A helical minibinder for a RING-type E3 ubiquitin transferase

The starting design was a 92-residue minibinder that laid its first and fourth helices against the strands and loops of its target, a RING-type E3 ubiquitin transferase from Pooideae. None of the binders described here was made or assayed; all structures and binding effects were computed.

Target sequence: MEVKSNVMSKEGEAMLQQGVGVVRKQNVTMRMEVFHCAVCAKPLRPPIFQCSSGTSICSPCYRKLPVGEHDASKRSYTMERVVESILVPCKLGCNMKMAYYRQDAHERECLMGPCVCPVSGCSFVAPAPALLGHLTTLHQLPTAPVKLFVTFLCPVKPVTQVLSSECGRLFLLHVEPVESFGHAVSLTCVRPQTPREVVVSVQFSSSEGHFQASKLEFRPDAEPRQCLCVVPGGGADVLVSIKICLVYSDNDELHVKDDDDEEEEDDDDQDYDYDDDEEE

Starting binder sequence: NEEEHKLIIRIILKQIRNTFRRNFPDMSEKEIEKIMEELRKELPKMSLEDIIKFYQKFFDLIKNKLPDKDRENLKSFLKILKEIYKRDKRRR

Computed backbone of the complex, before any changes:
């Protein structure tokens, strides 16, 4: 007895709306090979296509199909939803769960994997929590909390300190004198095996008229330490602001928009026609 | 926090004094110091939001009389203050 679409669609819509409000999870054991591309054997990720034979293929393999098979293949939104619903834990013991096809990339970026001590001449490698302990005990560096995507002020006093984010990412913030000129402010990113790109916004303004505004990219393939700014003078009357942001790709679940960029654009262009008013 | 608040006020006071000295030569030191004494009394009583409003009004009043570099420095400082304000709003 087949219950036809009219009745099941109406009941299906009601069940779906209830399901959106309540997350239901069941632990299952599966052979994950069914979620690999039939052509290249790599884990499937959206967009996913179904061939006329009923097998699933990835987007790169779909684009390489002969025209006849290409025209006979169709994007499978159902398989995409299934793949996104299958969550696997991080093998390194962090508290994250993710889609299966993200697991290998996560393990290379995970802070519970090996992170290299950023101190020059040190060869220590450990998960970020243990590396934090190493930095504070062996290298005797002070620590401070930092929030990513949130501006903080940097005192211009010679010190190197460890910045610890809520997600466990570590940075070294360096303030070093530059003889006869002022102070250099530098940041070092503590890196896992495959570091994520970091963008740092730095601004300073002094009572003596010196100012700078910059965005710096800490690309995965570049040096982990970069100078953010060089502040002239003794450092007492300068406001240095720093914001550390992570860069996410379109494939990440988090695509972060920076609210600060929107407000900055509005303020500069709208406020004055003052010179025109004075000309009568 | 209190340390940041004090630093902000100290920088504003020095910026305003320097702005008058460099760009308003008809003002005597006595006139400048009278203004600075009033600001030293009033700025510590103000919230960050009120300081930003004050600084914005000061900037808007004088910006067309400033050389480009002085104008851009004051604008840059105002931008930093607004970023600090946004940070503090997020903590609420």
């Amino acid at each position: 007895m087949e219950v036809k679409s009219n009745v099941m669609s109406k009941e299906g819509e009601a069940m779906l709306q209830q399901g959106v409000g309540v997350v239901r999870k069941q632990n299952v054991t599966m052979r994950m090979e069914v979620f690999h591309c039939a052509v290249c054997a790599k884990p499937l990720r959206p967009p996913i296509f179904q061939c006329s034979s009923g097998t699933s293929i990835c987007s790169p393999c779909y684009r390489k199909l002969p025209v006849g098979e290409h025209d006979a293949s169709k994007r499978s939104y159902t398989m995409e939803r299934v793949v996104e619903s299958i969550l696997v834990p991080c093998k390194l013991g962090c508290n994250m769960k993710m889609a299966y096809y993200r697991q290998d990339a996560h393990e290379r970026e995970c802070l519970m994997g090996p992170c290299v001590c950023p101190v020059s001449g040190c060869s220590f490698v450990a998960p970020a929590p243990a590396l934090l302990g190493h930095l504070t005990t062996l290298h005797q560096l002070p620590t401070a909390p930092v929030k990513l995507f949130v501006t903080f002020l940097c005192p211009v006093k010679p010190v190197t300190q460890v910045l610890s984010s809520e997600c466990g990412r570590l940075f070294l913030l360096h303030v070093e004198p530059v003889e006869s000129f002022g102070h250099a402010v530098s940041l070092t990113c503590v890196r896992p095996q495959t570091p994520r790109e970091v963008v740092v916004s730095v601004q300073f303004s002094s009572s003596e008229g010196h100012f700078q505004a910059s965005k710096l990219e800490f690309r995965p393939d570049a040096e982990p330490r970069q100078c953010l700014c060089v502040v002239p003078g003794g450092g007492a009357d300068v406001l240095v602001s720093i914001k550390i942001c992570l860069v996410y790709s379109d494939n990440d679940e988090l695509h972060v928009k920076d609210d600060d960029d929107e407000e900055e654009e509005d303020d500069d262009d709208q406020d004055y026609d003052y010179d025109d008013d004075e000309e009568e | 926090n209190e340390e940041e608040h004090k630093l902000i006020i100290r920088i504003i006071l020095k910026q305003i004094r320097n702005t008058f000295r460099r760009n308003f030569p008809d003002m005597s030191e006595k006139e400048i110091e009278k203004i600075m004494e009033e600001l030293r009394k009033e700025l510590p009583k103000m919230s960050l939001e009120d300081i930003i409003k004050f600084y914005q009004k000061f900037f808007d009043l004088i910006k067309n009389k400033l050389p480009d570099k002085d104008r851009e420095n004051l604008k840059s400082f105002l931008k930093i203050l607004k970023e600090i304000y946004k940070r503090d709003k997020r903590r609420r």

The binder's L7, I8 and I11 in helix 1, with F77 and I80 in helix 4, gathered around L239 on a target strand. Along helix 1, R10, K14, Q15 and N18 met the target loops bearing D237 and S207, while helix 4 stretched from target F211 to V150.

Trial 1 made the edits R10L + N18D in helix 1, and according to the prediction the binder became far worse at holding the target. R10 had formed a salt bridge with target D237 and a hydrogen bond to the A236 backbone, and N18 had bonded to the backbone of target S207. The variant could not be placed reliably, and either edit might have been responsible.

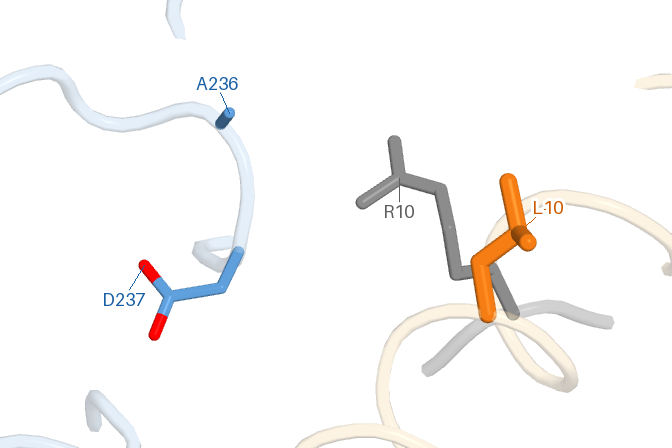
R10L near target A236 and D237, with the old side chain gray, the new one orange and target residues blue. Here and below, any dashes link polar atoms that lie close in one sampled model; the text follows the consensus of the predictions, so the two can differ.

In trial 2, K14H + K63M was computed to destabilize the complex greatly. K14 in helix 1 had rested against target S207 and paired with the charge of D237, whereas K63 in helix 3 had no lasting contact. No dependable pose emerged, perhaps because histidine, shorter and mostly neutral, is a poor substitute in a salt bridge.

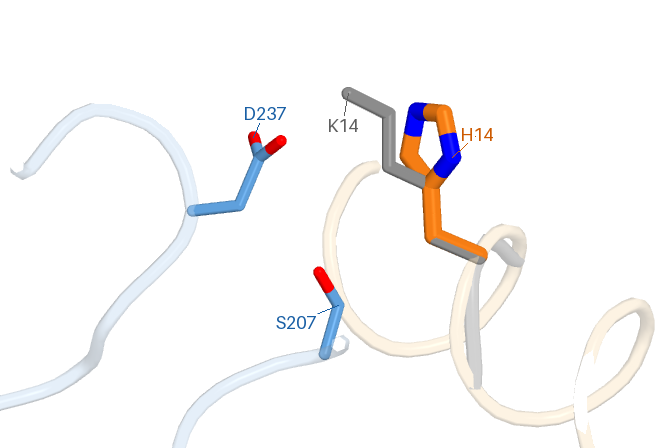
K14H near target S207 and D237, with the variant laid onto the earlier pose.

Trial 3 took K63M alone, with essentially no predicted effect on binding. The pose moved, but methionine, like lysine, found no steady partner on the target. This pointed to K14H as the damaging half of the previous pair. The starting design remained the parent, the best design so far and the basis for the next edit.

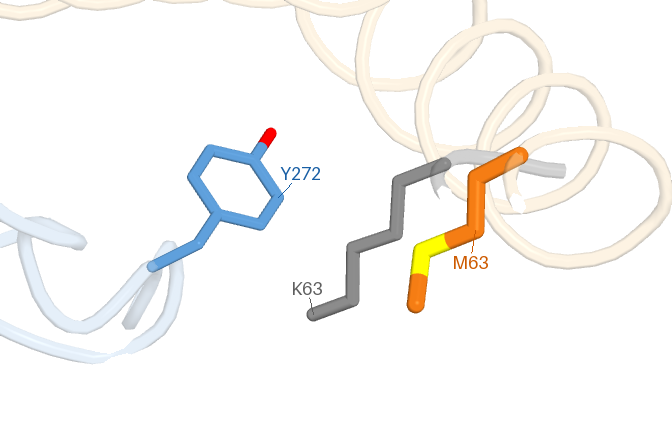
K63M, shown with target Y272.

When trial 4 put D50E + E72Q into the binder, predicted affinity rose, and the variant became the parent. Position 50 in helix 3 made no regular contact before or after, and position 72 in helix 4 lay against target F211 in both designs. A neutral amide may suit an aromatic neighbor better than a carboxylate does, but neither edit was tried alone.

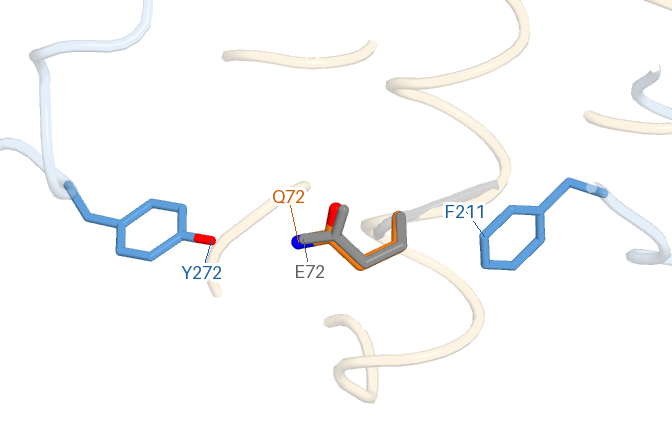
E72Q, shown with target F211 and Y272.

In trial 5, L81K + K86V in helix 4 was predicted to loosen the binder's hold severely. In the parent, L81 grazed target L239, and K86 lay along target D260 and D261, hydrogen bonding to their backbone. The variant had no convincing placement. A new charge near the hydrophobic cluster or the loss of a lysine beside the acidic tail could each account for that.

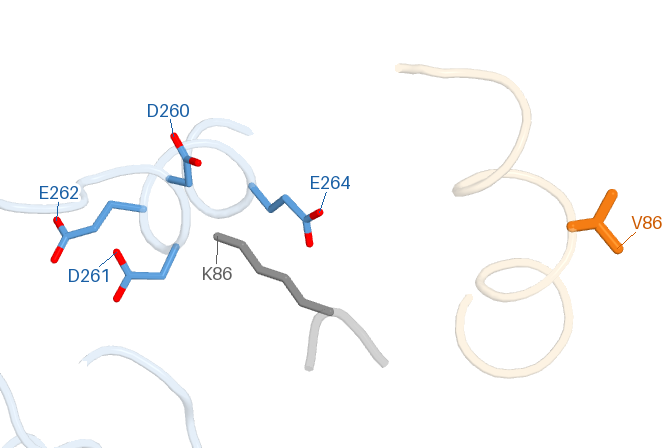
K86V near target D260, D261, E262 and E264, with the variant laid onto the earlier pose.

The computed outcome of L7A in trial 6 was a much less stable complex. L7 had reached from helix 1 to target L239, and with alanine the binding position became uncertain. A methyl group was probably too small to maintain that leucine-to-leucine packing.

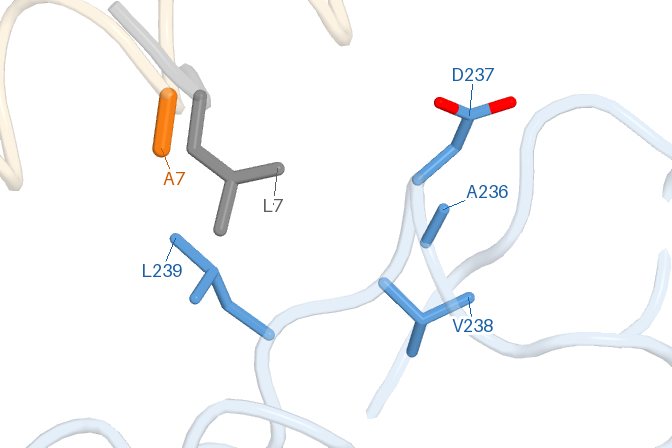
L7A beside target A236, D237, V238 and L239.

R10Y, in trial 7, was modelled as strongly unfavorable for binding. Tyrosine could not reproduce arginine's salt bridge to target D237, and no trustworthy pose remained to show a bond to A236. Together with the earlier leucine variant, this suggested that the site needed a positive hydrogen-bond donor more than bulk.

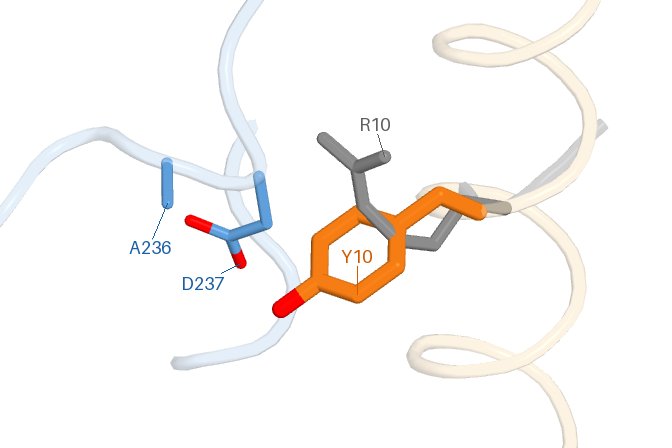
R10Y beside target A236 and D237.

With I84L in trial 8, expected affinity rose, and the edit was carried into a new parent. Both isomers leaned from helix 4 onto target L153, so the contacts did not explain the gain. Leucine may have fitted the strand better, or helped through its greater preference for helices.

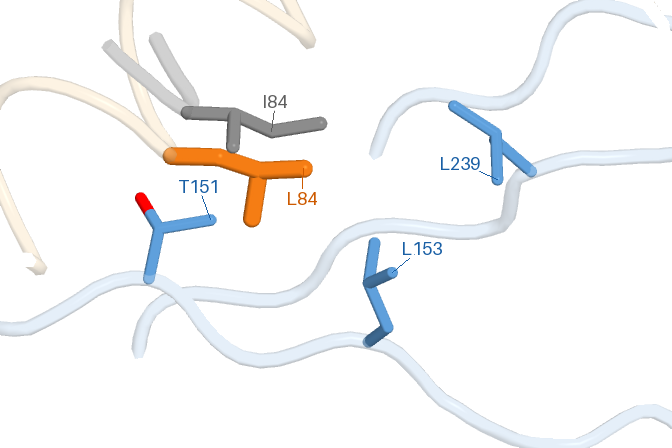
I84L with target T151, L153 and L239.

Trial 9 introduced I80E, which by prediction left the binder far less able to hold the target. I80 in helix 4 had covered the target's strand residues Q203, F204 and L239. The variant found no clear seat, plausibly because burying a carboxylate there would strip it of water without supplying an opposite charge.

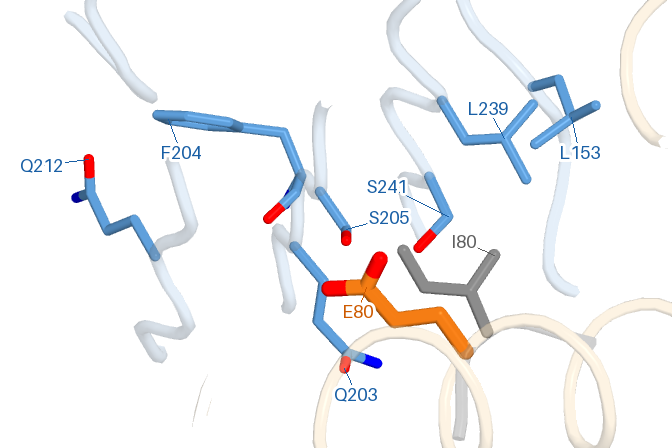
I80E near target Q203, F204 and L239, with the variant laid onto the earlier pose.

In trial 10, N18H greatly destabilized the modelled complex. The hydrogen bond from helix 1 to the backbone of target S207 disappeared, and histidine made no persistent contact in its place. The loop seemed to require the geometry of the small amide, a reading also consistent with the earlier aspartate variant.

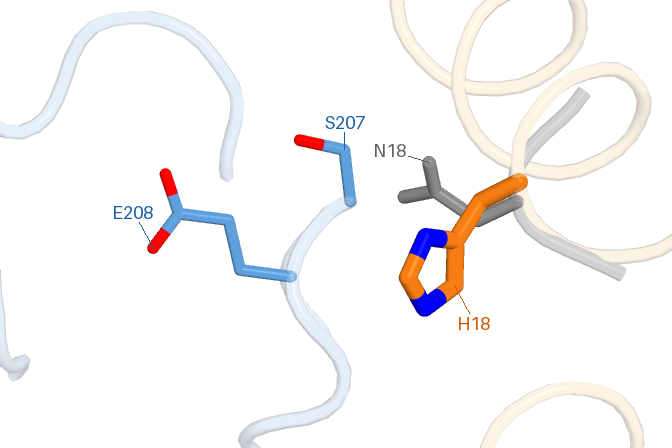
N18H beside target S207 and E208.

Q15M, in trial 11, was predicted to favor binding, and this variant became the parent. Methionine in helix 1 lay against target S207, as glutamine had. With the partner unchanged the cause was uncertain, though a flexible nonpolar chain may have been less costly to bury than an amide.

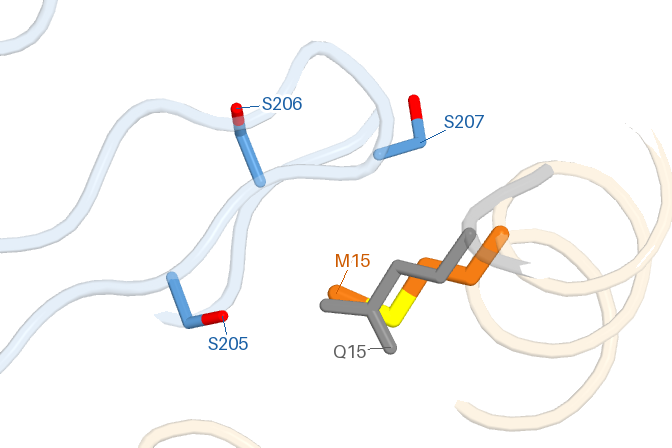
Q15M beside target S205, S206 and S207.

When I80V entered the binder in trial 12, computed affinity fell sharply. Valine still touched target Q203 and L239 but no longer reached F204, and the binder shifted. Binder M15 gained contact with target S205 and S206, and binder S76 a hydrogen bond to S205. In exchange, I8 parted from target L239, I11 from S207 and R10 from the A236 backbone. The loss of a single carbon in helix 4 had apparently unseated helix 1.

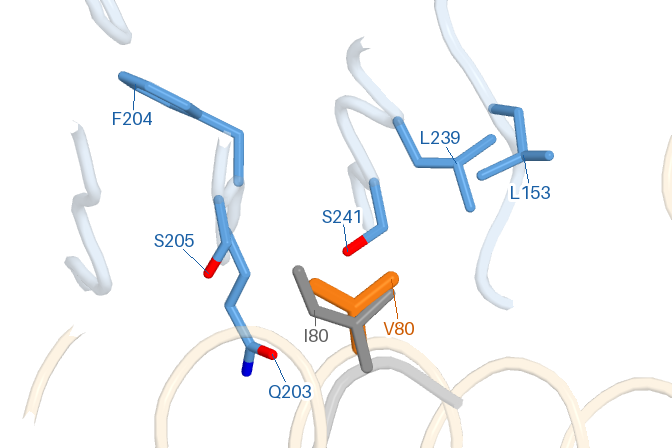
I80V with target Q203, F204, S205 and L239.

I80Y, in trial 13, gave a far poorer predicted hold on the target. Where isoleucine had nestled against target Q203, F204 and L239, tyrosine yielded no reliable arrangement. Its ring was probably too large, so the substitutions here implied a site selective for both size and nonpolar character.

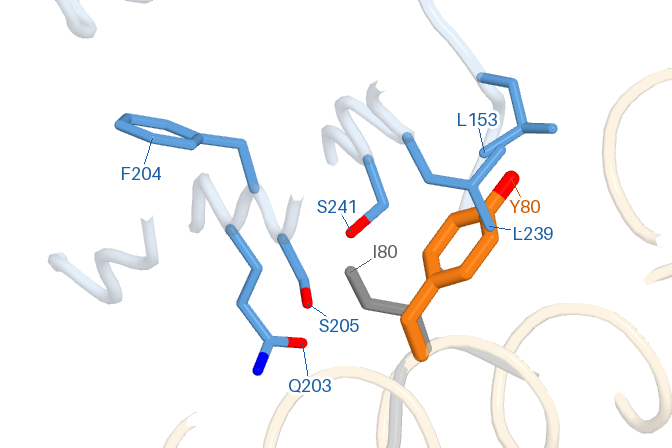
I80Y near target Q203, F204 and L239, with the variant laid onto the earlier pose.

The modelled result of I8A in trial 14 was a large loss of complex stability. Alanine in helix 1 did not keep isoleucine's contact with target L239, and the binder changed position. As at position 7, a long nonpolar side chain appeared necessary to span the gap.

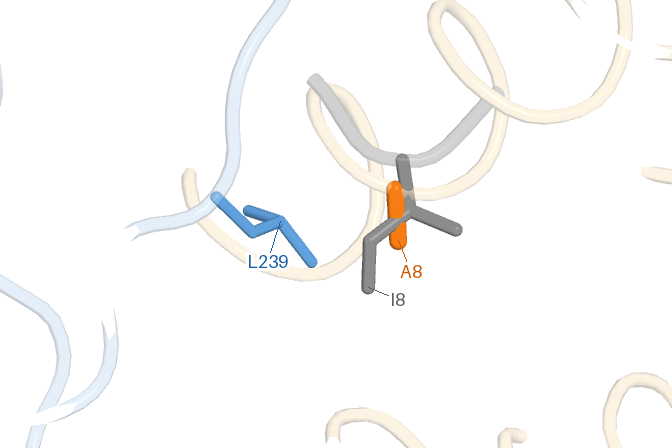
I8A beside target L239.

Q72V, in trial 15, was computed to be highly unfavorable. Valine still met target F211, but the pose altered and binder K14 lost touch with target S207. Glutamate and glutamine are both longer than valine and lack its branching next to the backbone, so reach or helix geometry may have mattered more than hydrophobicity.

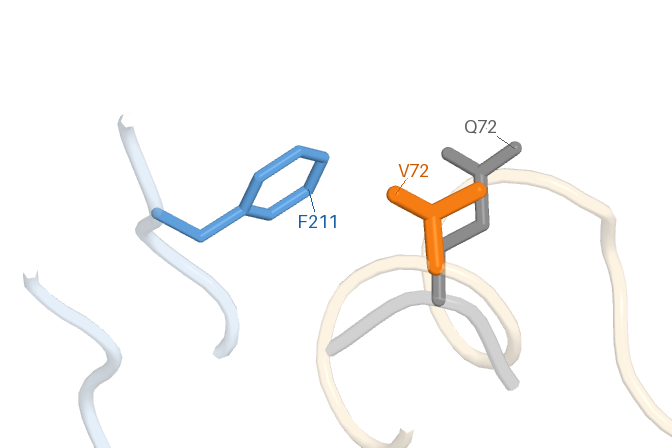
Q72V beside target F211.

With M15Q + N64G in trial 16, predicted affinity fell. The restored glutamine only brushed target S205, S206 and S207, where methionine had rested on S207, and position 64 in helix 3 had no stable contact in either design. As the binder moved, its K86 gained a salt bridge to target E262, while its E83 approached the like charge of E263. The decline agreed with the earlier benefit of methionine, although glycine could also have weakened its helix.

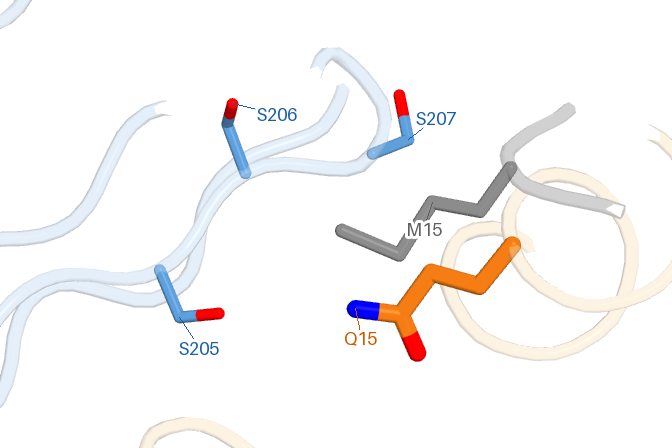
M15Q beside target S205, S206 and S207.

Trial 17 made I11R, and according to the prediction the binder held the target far less well. I11 in helix 1 had been tucked among target S207, D237, V238 and L239, and the variant had no well-defined pose. Despite the nearby aspartate, the space was probably too confined for a long, charged side chain.

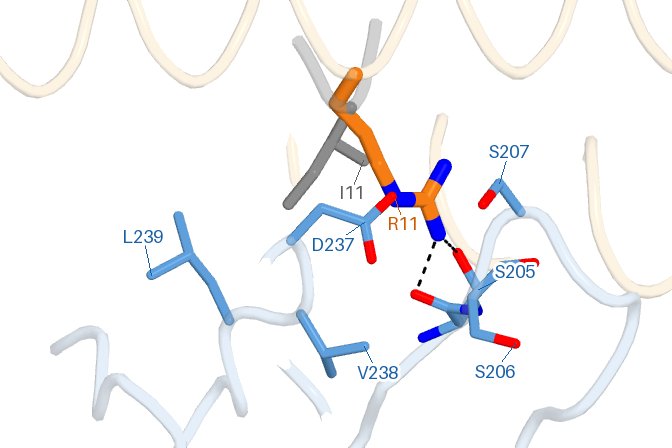
I11R with target S207, D237, V238 and L239.

The best design overall was the parent established in trial 11, carrying Q15M + D50E + E72Q + I84L. It was predicted to bind far better than the starting design, and its interface was modelled with confidence. It kept nearly all the original contacts and also showed a hydrogen bond from binder N73 to the target S206 backbone and a salt bridge from binder R90 to target D260.

Final binder sequence: NEEEHKLIIRIILKMIRNTFRRNFPDMSEKEIEKIMEELRKELPKMSLEEIIKFYQKFFDLIKNKLPDKDRQNLKSFLKILKELYKRDKRRR

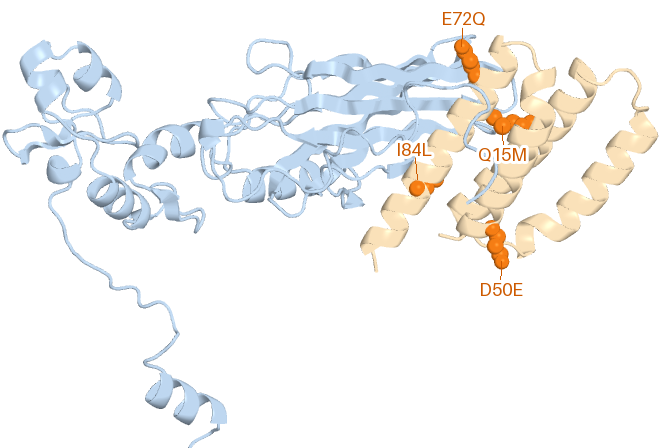
The whole final complex, with the target pale blue, the binder pale orange and the side chains that differ from the start as orange spheres.

For this target, the predictions favored closely fitted aliphatic side chains around L239: leucine at binder position 7 and isoleucine at 8, 11 and 80. Beside them they favored positive R10 and K14 facing target D237, and the amide of N18 at the S207 backbone. Methionine was preferred at binder position 15 and leucine at 84, while glutamine at 72 was favored in company with D50E. Binder N73, F77 and E83 also lined the interface but were never varied. The changes to avoid were shrinking the hydrophobic cluster, putting charge or a bulky ring into it, replacing the polar groups that held the target loops, and setting valine opposite target F211.